The target is an anti-sigma factor antagonist from Streptosporangiaceae, possibly a single domain of it.

Target sequence: MRHQHLPGLSLIALAGEIDRTTSAQLADYVARVRRAGDHVVFDLTELRFLDSSGLRVLLMCAQACAAEGVQVHLAGARAAPARLLTTTGLGGHLPVHAEVEQAITAAVTQGG

Starting nanobody, numbered sequentially along its chain: QVQLQESGGGLVQAGGSLRLSCAVSGSISSILSVDWYRQAPGKQRELVASLFSGLPTKYADSVKGRFTITRDNAKNTVYLQMNSLKPEDTAVYYCHALVVPRDGPGQFDQYWGQGTQVTVSS

In silico complex, binder last:
Amino acid sequence: MRHQHLPGLSLIALAGEIDRTTSAQLADYVARVRRAGDHVVFDLTELRFLDSSGLRVLLMCAQACAAEGVQVHLAGARAAPARLLTTTGLGGHLPVHAEVEQAITAAVTQGG
Amino acid sequence: QVQLQESGGGLVQAGGSLRLSCAVSGSISSILSVDWYRQAPGKQRELVASLFSGLPTKYADSVKGRFTITRDNAKNTVYLQMNSLKPEDTAVYYCHALVVPRDGPGQFDQYWGQGTQVTVSS
Repeated sequence: MRHQHLPGLSLIALAGEIDRTTSAQLADYVARVRRAGDHVVFDLTELRFLDSSGLRVLLMCAQACAAEGVQVHLAGARAAPARLLTTTGLGGHLPVHAEVEQAITAAVTQGG
Repeated sequence: QVQLQESGGGLVQAGGSLRLSCAVSGSISSILSVDWYRQAPGKQRELVASLFSGLPTKYADSVKGRFTITRDNAKNTVYLQMNSLKPEDTAVYYCHALVVPRDGPGQFDQYWGQGTQVTVSS
């Protein structure tokens, strides 16, 4: 997992598999690196697998951001992660972008 | 066992109103979301309204201003109030929920109701 801070934005890149055995590590990482008041972009480009436990971490982040008046953007989801976002309906609730650059652009223009 | 039961469908004239109910029952810890979908004959299922806990409510553009989704936490029931109904609203309406079961591994599961028919005559 990697992160980068931009003005008003926390970018968090996920890779590999996020499931019941790794979701607690993801939750701890997000809590540690996310700045309160930042929009968040999750870069899912290198994410090969995501289940309900991992999705719950993303949802909890979205709830925290909504309480702060900022938004979570999802970018680059493919295969199983993309299907999970569709079947759960969460992808209709959060902005989903094909590419990370689109998500970053959307997030910075929301703040402005 | 978690179960969803829709009710409130039926036949109504254009311009009329209906209220759909989705009751969530069983051994549950919490409800993360309840959504309404609809499917007209020969068409794909589409999202109508979405209520995720702690997030702003979402509506399809075709129903904004006419439909309202609300939740009664005491009854674990979600309602879809449908006003100013049009023939284009004719469909089977499905309730979909993300539920954390009381006896589960701490994850959520997806559940669907059986559907309720709404028919709007011109």

Every structure and binding effect described here is computed, and none has been measured.

## Mutant 1: L98F

Does L98F leave the binder's affinity intact? No, predicted affinity drops sharply. In the starting design, L98 of the binder's CDR3 loop rests against target T88. With phenylalanine there, the complex cannot be modelled reliably, so there are no new contacts to compare. A rigid aromatic ring may be too bulky for the space that leucine fills.

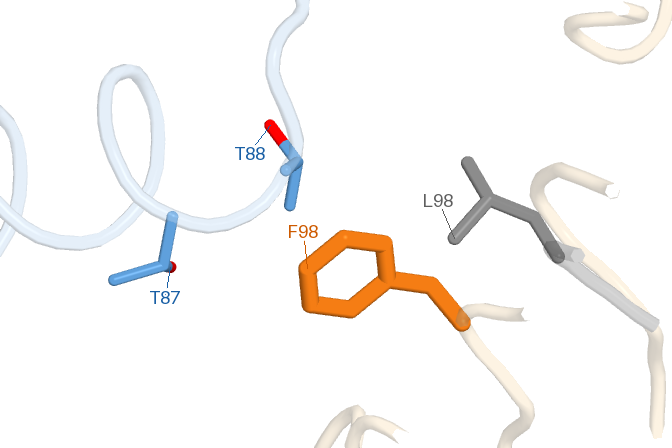
L98F is shown near target T87 and T88, with the old side chain in gray, the new one in orange and the target's residues in blue. Only one of the repeated predictions is pictured each time, with dashes for its possible hydrogen bonds; the text goes by what most predictions agree on, which may be fewer bonds.

## Mutant 2: S53V

Does the S53V mutant show enhanced affinity over the starting design? No, its predicted affinity is diminished. Binder S53, in CDR2, makes a backbone hydrogen bond with target Q63, whereas the valine mutant finds no dependable binding position. Valine branches close to the main chain, which could make the loop shape needed for that bond harder to adopt.

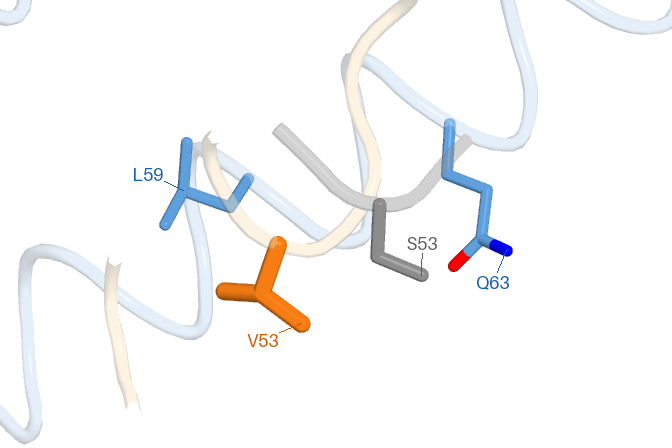
S53V is shown with target L59 and Q63.

## Mutant 3: G106D

Does the G106D mutant bind the target less well than the starting design? No, it is predicted to bind better. Binder G106, in CDR3, has no side chain and meets target R56 through a backbone hydrogen bond. Aspartate forms a salt bridge with the same arginine, and this pairing of opposite charges probably explains the gain. The G106D mutant becomes the best design so far.

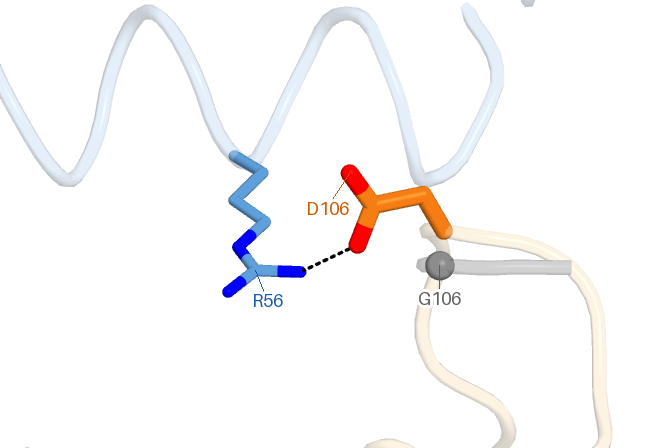
G106D is shown with target R56.

## Mutant 4: F108L

Would F108L disrupt binding to the target? Yes, the prediction is a severe disruption. Binder F108, in CDR3, lies against target S52, L55, R56 and T88 and makes a backbone hydrogen bond with that serine. The leucine mutant yields no trustworthy model of the complex. Leucine is also hydrophobic, but it probably cannot cover this patch as a broad, flat ring does.

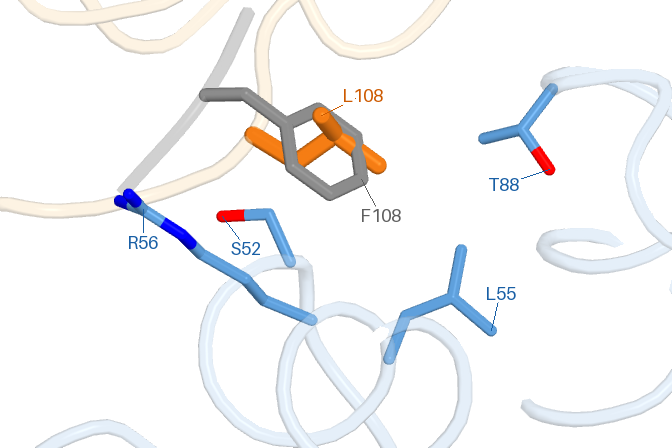
F108L, laid onto the earlier design's pose, is shown with target S52, L55, R56 and T88.

## Mutant 5: S53T

Does the S53T mutant bind more tightly than the best design so far? No, it is expected to bind less tightly. The backbone hydrogen bond from binder S53 to target Q63 disappears, and threonine only grazes target L59. Threonine retains serine's hydroxyl but branches like valine, so the two results suggest that this position dislikes branching near the backbone.

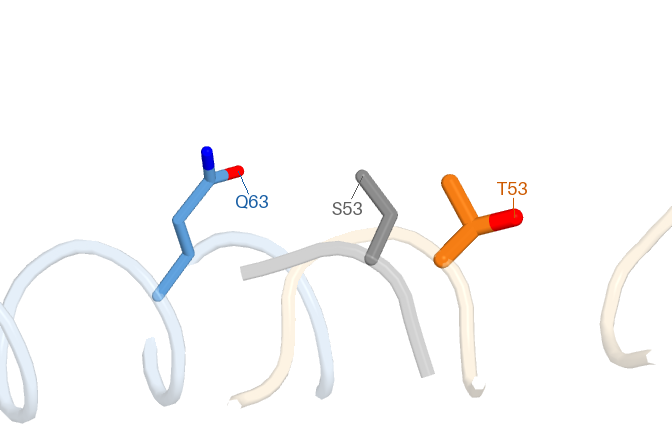
S53T is shown with target Q63.

## Mutant 6: S50H

How would S50H change the interaction with the target? It is predicted to weaken it greatly. Binder S50, in CDR2, sits against target H93 and hydrogen bonds to it. With histidine, the placement of the binder becomes uncertain. Histidine can also form hydrogen bonds, but its ring probably needs more room than this close approach allows.

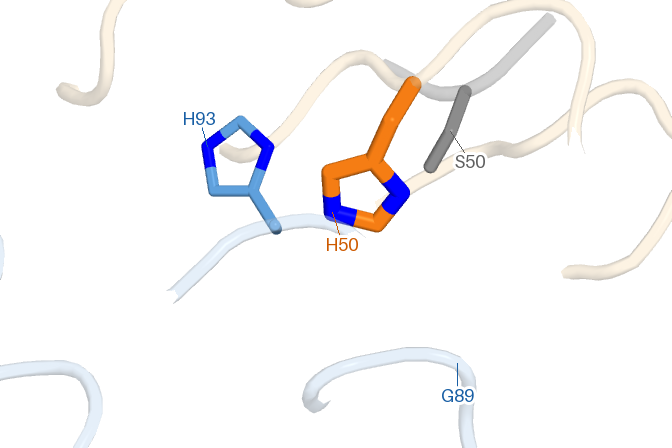
S50H is shown with target G89 and H93.

## Mutant 7: S33M

Does S33M leave the binder's affinity intact? Yes, and predicted affinity actually increases. Binder S33, in CDR1, has no lasting contact with the target, whereas methionine reaches target L90. A long, flexible, nonpolar side chain plausibly suits that leucine.

Other contacts adjust too. Binder L98 also meets target L90, while binder V100 leans on target R56 and binder Q107 makes a backbone hydrogen bond to it. Binder F52 leaves target G89, and binder L55 leaves target L59 and Q63. S33M is carried forward alongside G106D.

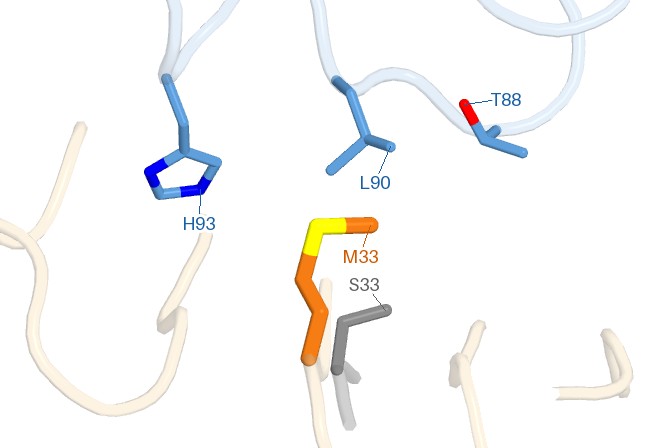
S33M is shown with target T88, L90 and H93.

## Mutant 8: M33N/V100E/D106S

Does the M33N/V100E/D106S mutant show enhanced affinity over the best design so far? No, computed affinity is greatly diminished. Binder M33 gives up target L90 for an asparagine that only brushes target T88. In CDR3, binder V100 trades its contact with target R56 for a glutamate hydrogen bond to target S52. Binder D106, by now only lightly touching target R20, S53 and R56, becomes a serine bonded to R20.

The whole binder also moves. Its S50 and K58 lose their close contact with target H93, and its S53 loses the bond to target Q63. New contacts, from binder F52 to target T88 and binder L55 to target L94, apparently do not compensate. No single substitution can be blamed.

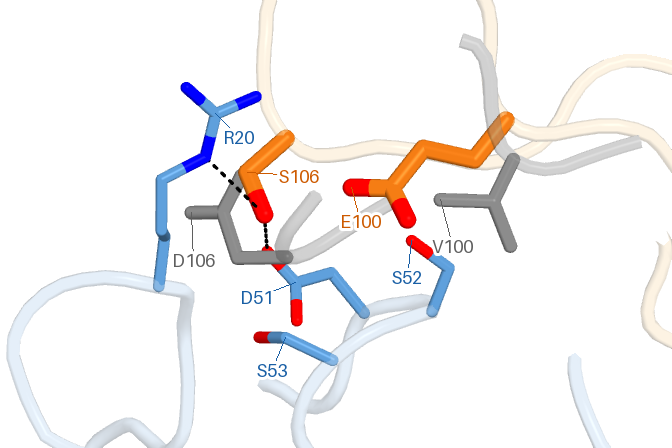
D106S and V100E are shown with target R20, D51, S52 and S53, with the old binder laid onto the new pose.

## Mutant 9: G104R

Does the G104R mutant bind less well than the best design so far? No, the model has it binding better. Neither glycine nor arginine at this CDR3 position stays in contact with the target. Elsewhere, binder L55 gains contact with target H93, and binder Q107 with target S53. Replacing a flexible glycine may help settle the loop, but the contacts offer no direct explanation. G104R joins S33M and G106D in the best design so far.

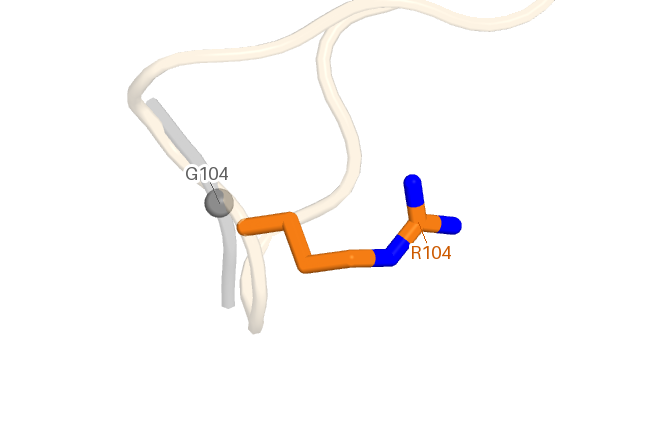
G104R is shown with no target residue close enough to be drawn.

## Mutant 10: F108L

Would F108L disrupt binding now that S33M and G104R are present? Yes, predicted binding again suffers badly. Leucine still touches target S52 and L55, but it loses phenylalanine's contacts with target R56 and T88 and the backbone bond to S52.

Binder M33 picks up target H93, binder K58 picks up target G92, and binder Q107 bonds to target S52 while leaving target S53. Binder F52 and L55 lose target L90 and H93, respectively. The rearrangement does not seem to make up for the missing ring.

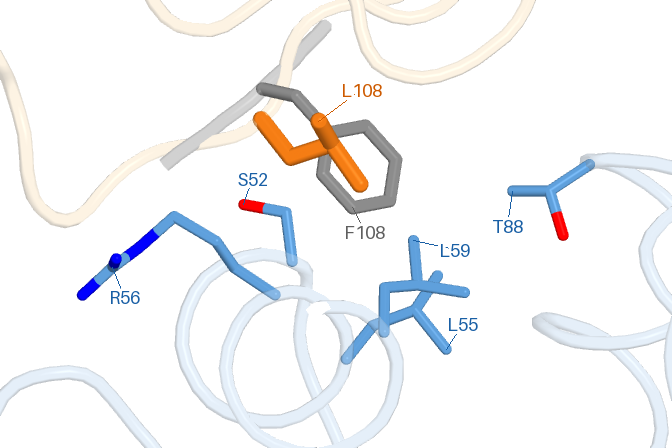
F108L is shown with target S52, L55, R56, L59 and T88.

## Mutant 11: D109H

Does the D109H mutant bind more tightly than the best design so far? No, its modelled binding is weaker. Neither aspartate nor histidine at this CDR3 position makes a persistent target contact, although nearby binder Q107 loses its contact with target S53. The contacts explain little here, and the effect may act through the loop's shape or charge.

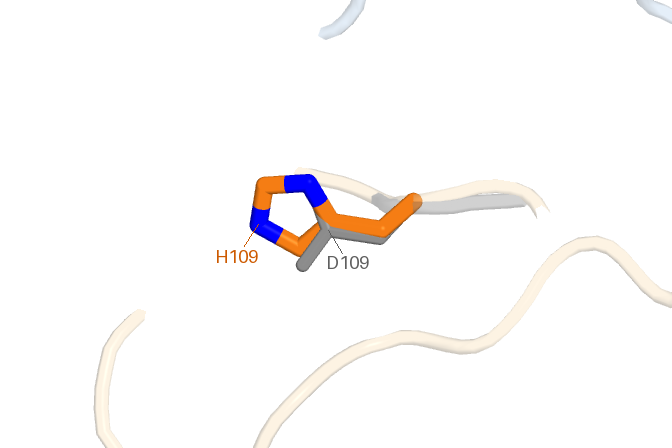
D109H is shown with no target residue near enough to appear.

## Mutant 12: L32I

How would L32I change the interaction with the target? It likely wouldn't change it, as predicted binding is about the same. Binder L32, in CDR1, skims target R56, and isoleucine skims target L59 instead. Binder L55 gains target A66, while binder Q107 loses target S53. Such light contact probably tolerates either of these similar hydrophobic side chains. L32 is retained.

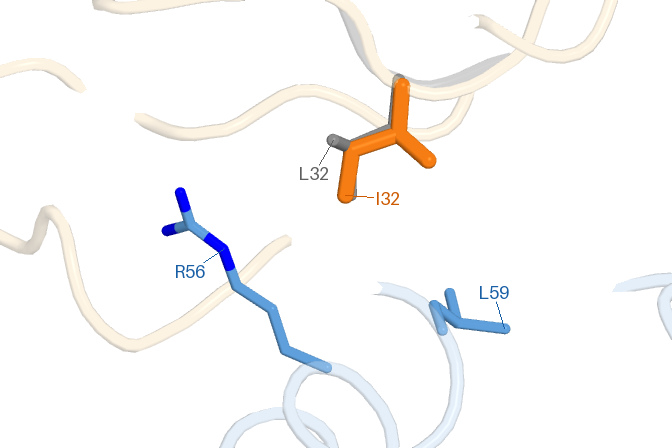
L32I is shown with target R56 and L59.

## Mutant 13: F52V/Q107E/F108L

Does F52V/Q107E/F108L leave the binder's affinity intact? No, computed affinity falls steeply. Binder F52, in CDR2, spans target L59, Q63, L90 and H93, of which valine keeps only H93. Binder Q107 exchanges contact with target S53 for a glutamate salt bridge to target R20. Leucine at binder position 108 keeps target S52 and R56 but loses target L55 and T88.

Binder L32 and M33 gain target L59 and G89, respectively. However, binder L55 leaves target H93, and binder Q110 loses its hydrogen bond to target T87 and its contact with target T88. F108L is a likely contributor given its earlier results, though this mutant cannot separate the substitutions.

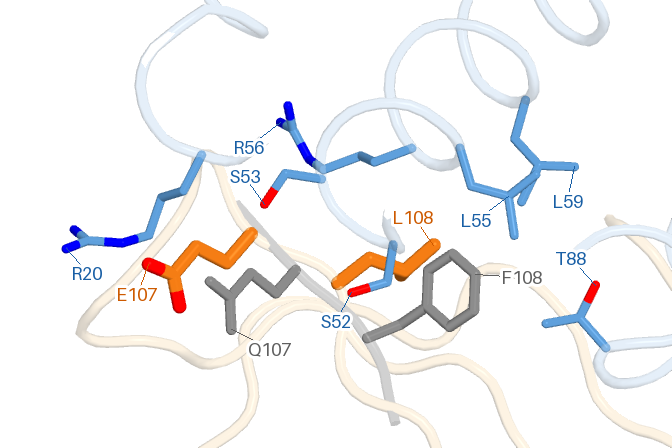
F108L and Q107E are shown with target R20, S52, S53, L55, R56, L59 and T88.

## Mutant 14: K58M

Does the K58M mutant show enhanced affinity over the best design so far? No, it is predicted to be much diminished. Binder K58, in CDR2, lightly touches target G92 and H93, while methionine settles against G92. This small change in contacts does not explain so large a loss. Lysine's charge or its polar tip may matter at this site.

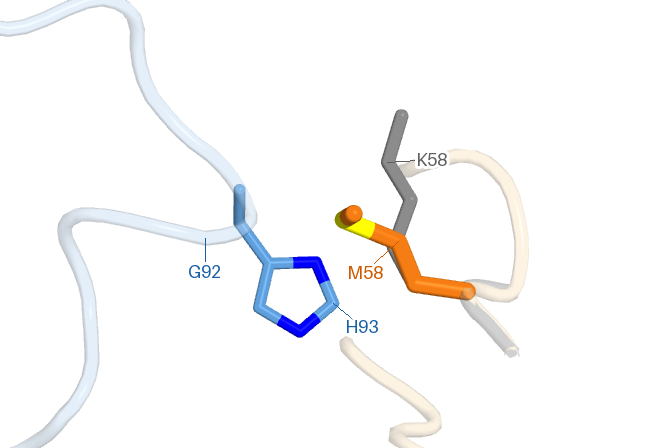
K58M is shown with target G92 and H93.

## Mutant 15: G54H

Does the G54H mutant bind less well than the best design so far? Yes, far less well, according to the prediction. Binder G54, in CDR2, makes only glancing contact with target A66. Histidine presses against target Q63, while binder F52 loses that same glutamine and binder L55 loses target H93. The ring may displace its neighbours, or the loop may need glycine's backbone freedom.

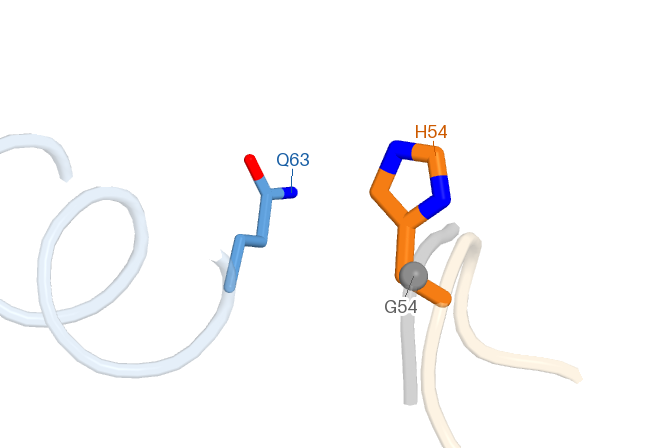
G54H is shown with target Q63.

## Mutant 16: S30E/F52V/Q107E

Would S30E/F52V/Q107E disrupt binding to the target? No, it greatly enhances predicted binding. Binder S30, in CDR1, has no regular target contact, but glutamate there forms a salt bridge with target R56. Valine at binder position 52 again keeps only target H93, while binder L32 gains target L59 and binder M33 gains target G89 and L90, perhaps using space the ring has vacated. Binder Q107 gives up its firm contact with target S53, and glutamate only grazes target R20, S52, S53 and R56.

Compared with mutant 13, this one both retains F108 and adds S30E, so the salt bridge is an appealing explanation but is not isolated. All three substitutions are carried forward.

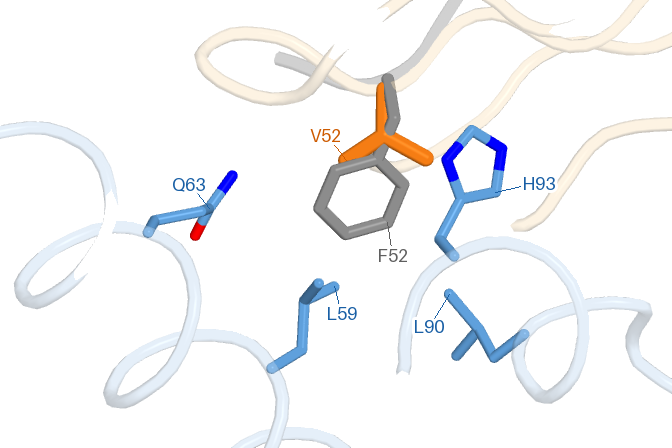
F52V is shown with target L59, Q63, L90 and H93.

## What the predictions favor

The best design overall carries S30E/S33M/F52V/G104R/G106D/Q107E. It is predicted to bind far better than the starting design, and its interface is modelled with confidence.

Final sequence: QVQLQESGGGLVQAGGSLRLSCAVSGSISEILMVDWYRQAPGKQRELVASLVSGLPTKYADSVKGRFTITRDNAKNTVYLQMNSLKPEDTAVYYCHALVVPRDRPDEFDQYWGQGTQVTVSS

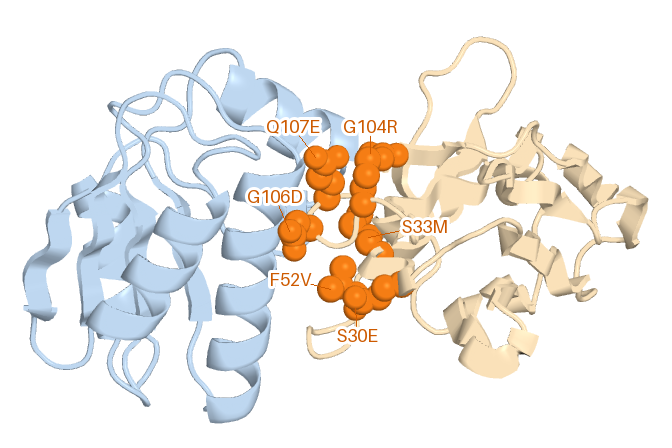
The whole final complex is shown with the target in pale blue, the binder in pale orange and the side chains that differ from the start as orange spheres.

The predictions favor an aromatic ring at binder position 108, covering target S52, L55, R56 and T88. They also favor acidic side chains near target R56: G106D helps on its own, and binder E30 supplies the salt bridge in the final model. Target L90 suits flexible nonpolar partners, namely binder M33 and L98. Binder H96 and Q110 also meet target T88, with Q110 bonding to target T87.

In CDR2, the models prefer a small hydroxyl side chain at position 50 for target H93, an unbranched serine at 53 for the backbone bond to target Q63, glycine at 54 and lysine at 58. In CDR3, they prefer R104 and D109, although neither holds the target directly. Binder position 32 accepts leucine or isoleucine, and valine can serve at 52, at least alongside S30E and Q107E.

The predictions argue against shrinking binder F108 to leucine, placing rings at binder positions 50, 54 or 98, and branching at 53. They also discourage the loss of binder K58 or D109, even though these residues contact the target little or not at all.